User: The target is an HMA domain-containing protein from an Alphaproteobacteria bacterium, and the binder is a nanobody. How does the starting design sit?

Target: MSVGTAASALDKTLVTAATQENKTLSFAIENMTCALCPITVRKAMEQVSGVEEVKVDFEAKTATVIFDPKRATPEAIAAASTNAGYPAQVIGKN

Starting nanobody: QVQLVESGGGVVQAGGSLRLSCAASGSGTRIYGMAWYRQAPGNVRRLVAAINAASGRTNYEDSVRGRFTISRDNAENTVSLQMNSLKPEDTAIYYCNVAYYDLGTEDYEVSWGQGTQVTVSS

Co-folded model of the target and the binder:
Amino acid sequence: MSVGTAASALDKTLVTAATQENKTLSFAIENMTCALCPITVRKAMEQVSGVEEVKVDFEAKTATVIFDPKRATPEAIAAASTNAGYPAQVIGKN
Amino acid sequence: QVQLVESGGGVVQAGGSLRLSCAASGSGTRIYGMAWYRQAPGNVRRLVAAINAASGRTNYEDSVRGRFTISRDNAENTVSLQMNSLKPEDTAIYYCNVAYYDLGTEDYEVSWGQGTQVTVSS
């Protein structure tokens, strides 16, 4: 809970409107063989509505994404990277 | 914002050669790298070759290594792709891509070309 002080029945509105319950997922990224490749992946994933932050790790060949699950899905985020030339899949999905 | 002009696509017989060229223009930008991607019919876009602007280091997709050569002219902000020993599976739309630092957005950005068709007949 990033909002620290008022937990009451009115907080239903805050919880309903709150997008602070973002999720973090990591994606394995293929074809990321060049120094500029991480920039292209980051920009592609950032264009998905609901994505808050993308951190690409070139050495690990991963992207870690913080997103609002009400606006973005793991599938849409992976598709954005895939369509930019970098096939992506969720790491450790259950 | 960087604008890209691609040229050099066409139709060629298997075993032939083509040279693609892409000129990047735009004020107030620093080019970080340039690359060629391709998209074959019914497939997703894939990286073919890339070149880092500062180091000149190149990277190639395995299927084109030894046949394709990426090069750039730093003074002209032009990237070229020399494609030799062309095969039917090289048939695709080829896209130029530029990664650059944009002072207006204070971030790295990318621009894509419109694409140029390469068709290799058997």

Reply: Every structure and binding effect here is inferred by computation, not observed. Numbering is sequential along each chain.

The nanobody's CDR3 lies along a target helix, with Ala99, Tyr108 and Val110 against Ile39. Binder Asp107 forms salt bridges with target Arg42 and Lys43, and binder Glu109 also pairs with Lys43. CDR2 meets the target loop bearing Thr33 and Cys34, while framework Tyr37 hydrogen-bonds to target Tyr86.

User: What does the change D107E do in CDR3?

Reply: Predicted affinity decreases. Glutamate keeps the charge but loses the salt bridges, only grazing target Arg42. The longer side chain probably misplaces the carboxylate.

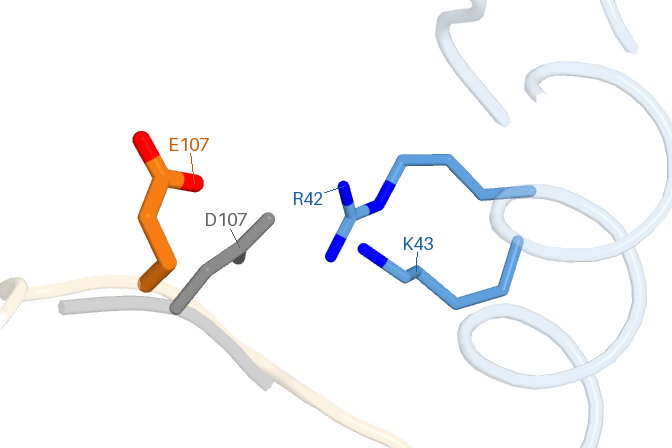
D107E beside target Arg42 and Lys43, with the old side chain gray, the new one orange and target residues blue. Only one of the repeated predictions is pictured each time, with dashes for its possible hydrogen bonds; the text goes by what most predictions agree on, which may be fewer bonds.

User: And D107T?

Reply: That is a large predicted loss, with no reliable placement of the nanobody. Threonine cannot form salt bridges, so both charge and reach appear to matter here.

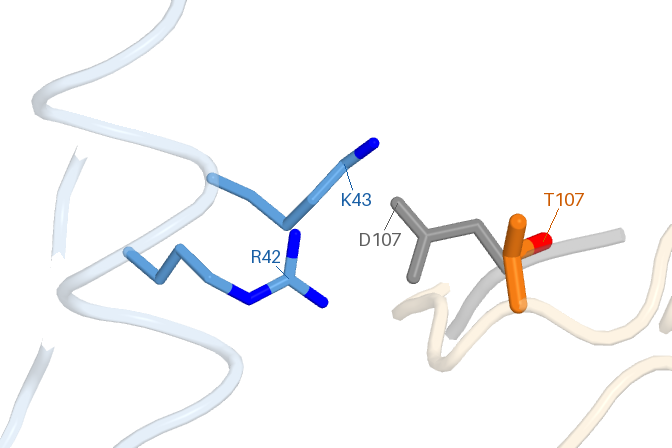
D107T with target Arg42 and Lys43.

User: What about E109D, two residues along?

Reply: Predicted binding is stronger, and this becomes the incumbent, the best design so far. Asp109 rests against target Lys43 without glutamate's salt bridge, and binder Asp107 also loses its bridge to that lysine. The contacts do not explain the gain.

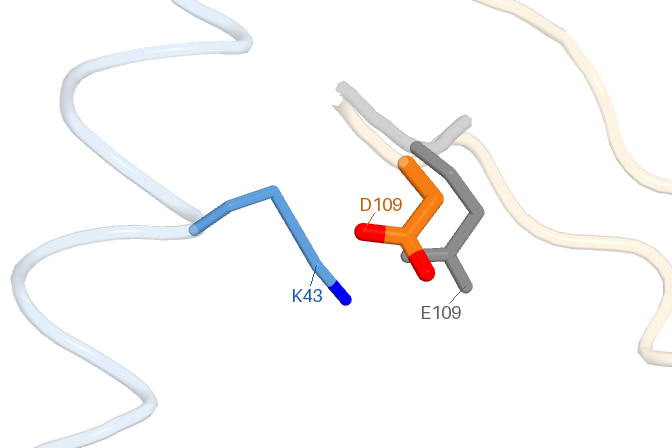
E109D with target Lys43.

User: The next step is N52V/N59I/Y108D/V110E, across CDR2 and CDR3.

Reply: It is predicted to impair binding severely, and the model cannot settle on a complex. Isoleucine cannot make Asn59's side-chain hydrogen bond to the backbone of target Thr33, and acids replace residues that covered target Ile39. This step cannot separate their effects.

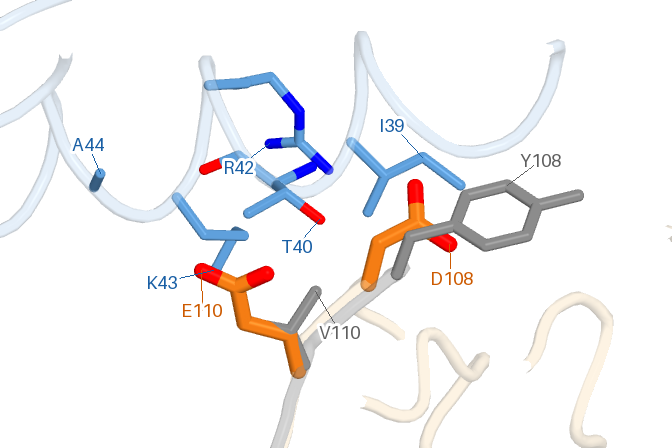
V110E and Y108D overlaid on the incumbent's pose, near target Ile39, Thr40, Arg42 and Lys43.

User: How does D109R fare?

Reply: Predicted affinity decreases sharply, leaving no dependable binding geometry. Aspartate lay against target Lys43, which would probably repel arginine.

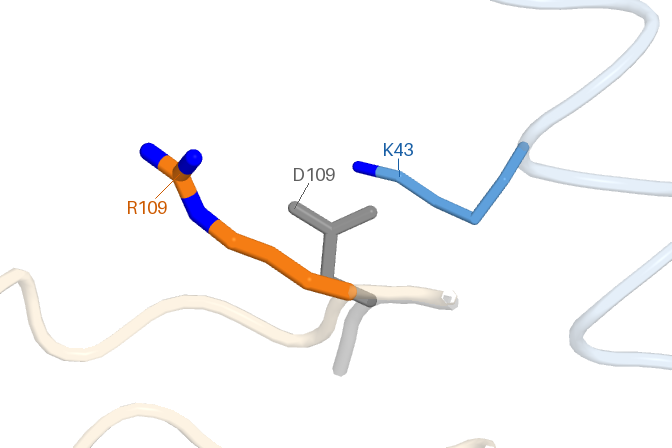
D109R overlaid on the incumbent's pose, beside target Lys43.

User: And Y108E?

Reply: It is predicted to be harmless but no better, so the incumbent stays. Glutamate keeps tyrosine's contact with target Ile39 and adds a salt bridge to Arg42, while binder Asp107 regains Lys43. These pairings may just offset losing the ring.

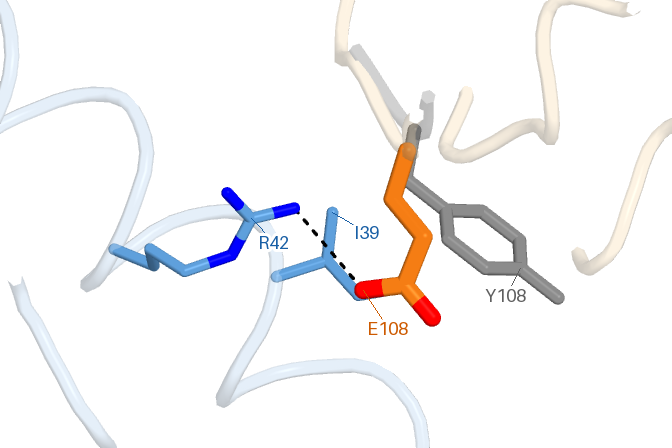
Y108E with target Ile39 and Arg42.

User: What comes of I51M/N52M/N59Y/V110H?

Reply: A large predicted loss, with the placement left uncertain. Binder Ile51 and Asn52 only skimmed the target, whereas Asn59 engaged Thr33 and Cys34, and Val110 lay against Ile39, Thr40 and Lys43. Larger residues could crowd these sites, but no single change is isolated.

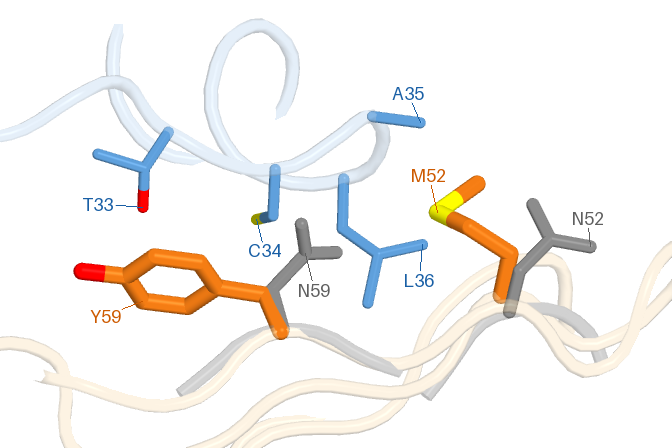
N59Y and N52M overlaid on the incumbent's pose, near target Thr33, Cys34, Ala35 and Leu36.

User: What about V110E alone?

Reply: Predicted binding is far weaker, and no trustworthy complex emerges. Despite nearby Lys43, valine's spot against target Ile39 and Thr40 seems to reject a carboxylate. This change could by itself account for the earlier combined loss that included it.

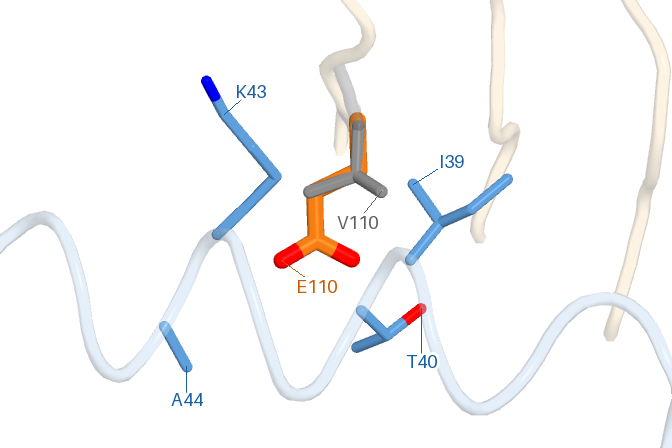
V110E overlaid on the incumbent's pose, near target Ile39, Thr40 and Lys43.

User: And A50L/N59I/D107G/Y108I?

Reply: This is predicted to be very harmful, with no clear docking arrangement. It enlarges binder Ala50 beside target Cys34, replaces the hydrogen-bonding Asn59 and the Tyr108 ring, and removes Asp107's bridge to target Arg42. Losing Asp107 is a plausible cause given D107T, though the others may contribute.

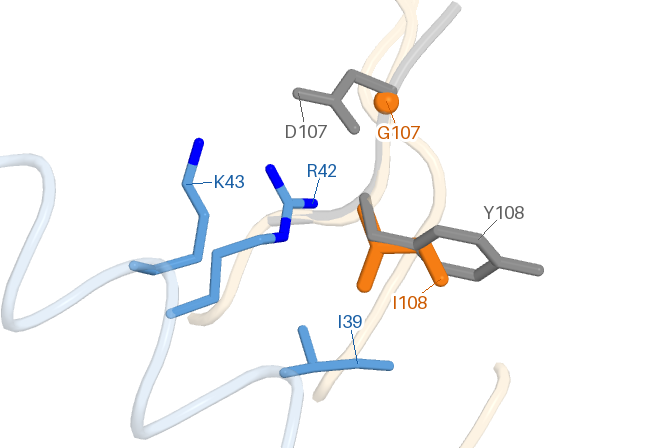
Y108I and D107G overlaid on the incumbent's pose, near target Ile39, Arg42 and Lys43.

User: What does N52E do in CDR2?

Reply: Predicted affinity increases, making this the incumbent. Asparagine merely brushed target Ala35 and Leu36, whereas glutamate settles against Ala35. No salt bridge appears, so the benefit may come from its longer reach.

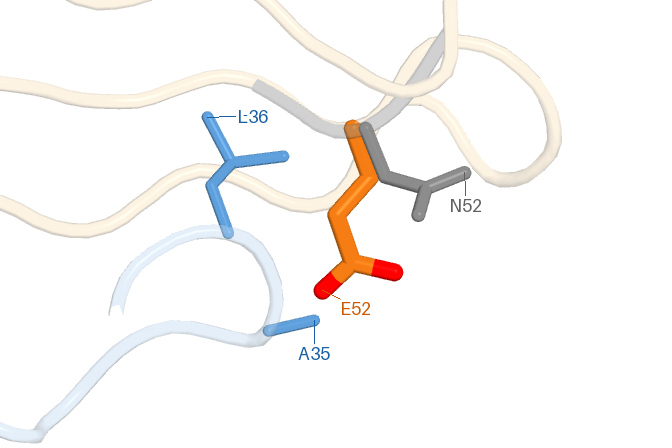
N52E with target Ala35 and Leu36.

User: How about Y32L/N59H/N97Y/Y108E, spanning all three CDRs?

Reply: The step is predicted to improve binding, and all four changes carry forward. Binder Asn97 hardly reached target Thr40, but Tyr97 lies against Leu36 and Thr40, hydrogen-bonding to the former's backbone and to the latter. His59 keeps a hydrogen bond to target Thr33 and rests against it and Cys34. Glu108 bridges to target Arg42, while Leu32 gives up most of tyrosine's contact with Leu36 and Ile39.

In the framework, Tyr37 gains a hydrogen bond to target Thr40 and Val44 meets Asn83, though CDR2's Ala50 leaves Cys34. Tyr97 is a tempting explanation, but only Y108E has a step of its own, where it is neutral.

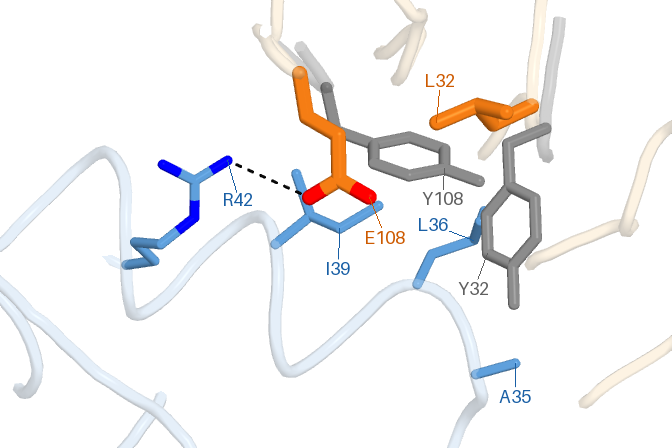
Y108E and Y32L with target Ala35, Leu36, Ile39 and Arg42.

User: And I51V/H59V/D109N/V110Y?

Reply: Predicted binding is weaker. Binder Val59 loses histidine's hydrogen bond to target Thr33. Asn109 lacks the salt bridge that Asp109 now makes with Lys43, and Tyr110 trades Ile39 for Thr40. Position 51 stays marginal, and framework contacts with target Cys34, Thr40 and Asn83 disappear. The cost cannot be assigned to one change.

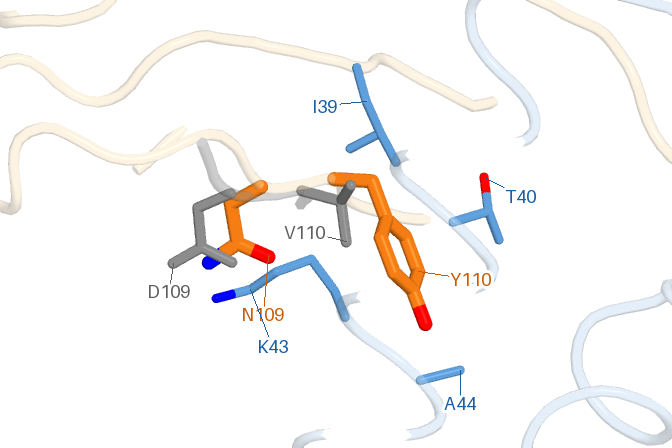
V110Y and D109N with target Ile39, Thr40 and Lys43.

User: What happens with A99P in CDR3?

Reply: It is predicted to impair binding. Proline keeps alanine's contact with target Ile39 and adds Leu36, but binder Tyr97 loses Leu36, its backbone hydrogen bond moving to Thr40. The rigid ring may displace that tyrosine.

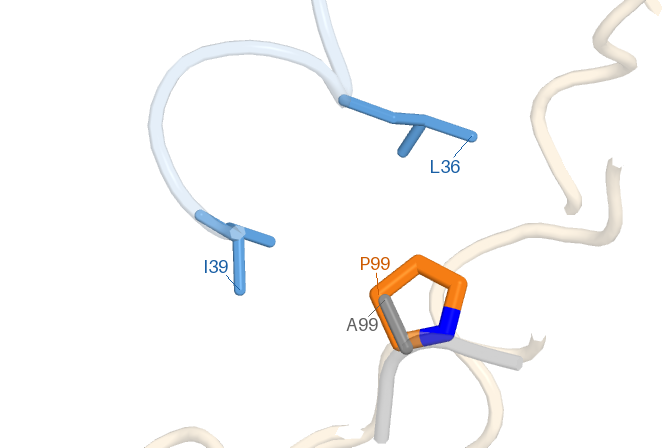
A99P with target Leu36 and Ile39.

User: And G33K in CDR1?

Reply: The result is a large predicted loss. Glycine scarcely met target Leu36, while lysine presses against it and hydrogen-bonds to its backbone. However, binder Glu52 loses Ala35, His59 loses its hydrogen bond to Thr33, and Val44 loses Asn83. The added bulk probably pushes the surfaces apart.

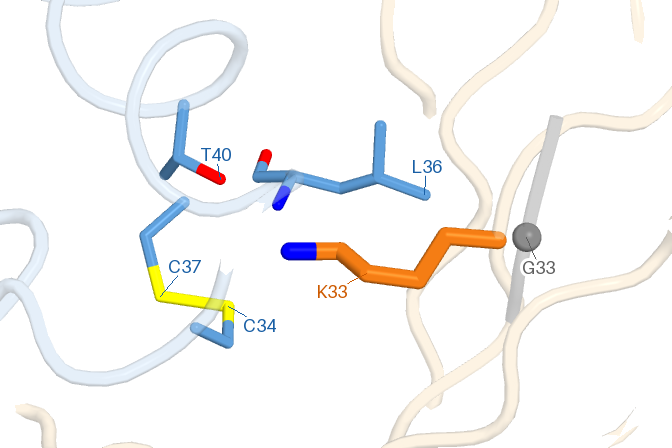
G33K with target Cys34, Leu36, Cys37 and Thr40.

User: What about I51V alone?

Reply: Predicted affinity is essentially unchanged, and the incumbent stays. Either residue only grazes target Leu36. Binder Asp109 loses its bridge to Lys43 at no evident cost.

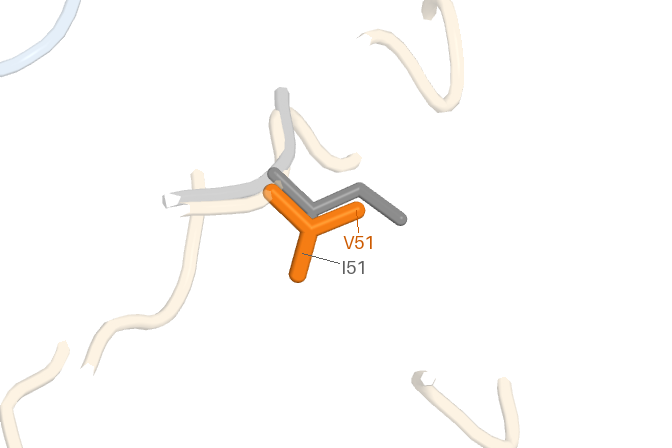
I51V, with no target residue close enough to draw.

User: And L32Q in CDR1?

Reply: It is predicted to be harmless, with no gain, so it is not kept. Glutamine, like leucine, makes only glancing contact with target Leu36 and Ile39.

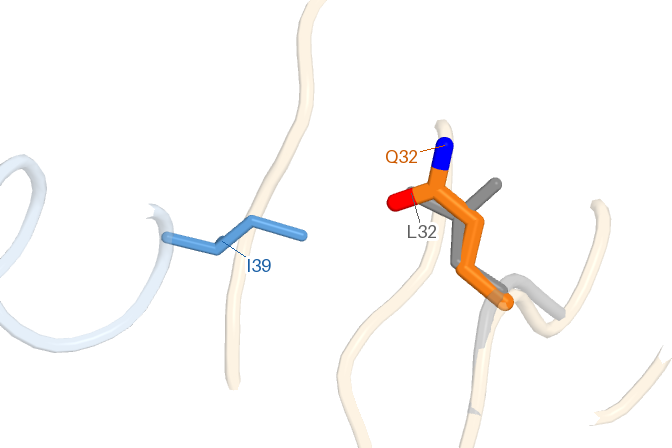
L32Q with target Ile39.

User: Which design comes out best, and what does this target want?

Reply: The best carries Y32L/N52E/N59H/N97Y/Y108E/E109D. Its predicted binding is far stronger than the starting design's, and its interface is modelled with confidence.

Best design: QVQLVESGGGVVQAGGSLRLSCAASGSGTRILGMAWYRQAPGNVRRLVAAIEAASGRTHYEDSVRGRFTISRDNAENTVSLQMNSLKPEDTAIYYCYVAYYDLGTEDEDVSWGQGTQVTVSS

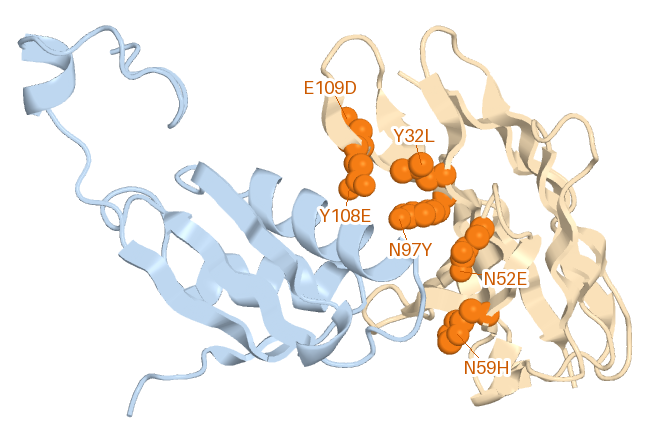
The whole complex, with the target pale blue, the binder pale orange and side chains that differ from the start as orange spheres.

The predictions favor acidic CDR3 residues facing target Arg42 and Lys43, especially aspartate at binder positions 107 and 109, with glutamate tolerated at 108. Against target Ile39, they favor the compact, nonpolar Ala99 and Val110. At the target's Thr33 to Ala35 loop, they favor Glu52. Binder His59 at that loop and Tyr97 against target Leu36 and Thr40 add both shape fit and hydrogen bonds, though they are supported only as part of a combination. Framework Tyr37, Leu47 and Trp112 extend the interface but are never varied, and positions 32 and 51 tolerate some substitution.

The predictions argue against lengthening or neutralizing binder Asp107, a positive charge at 109, an acid at 110, proline at 99 and a long side chain in place of Gly33.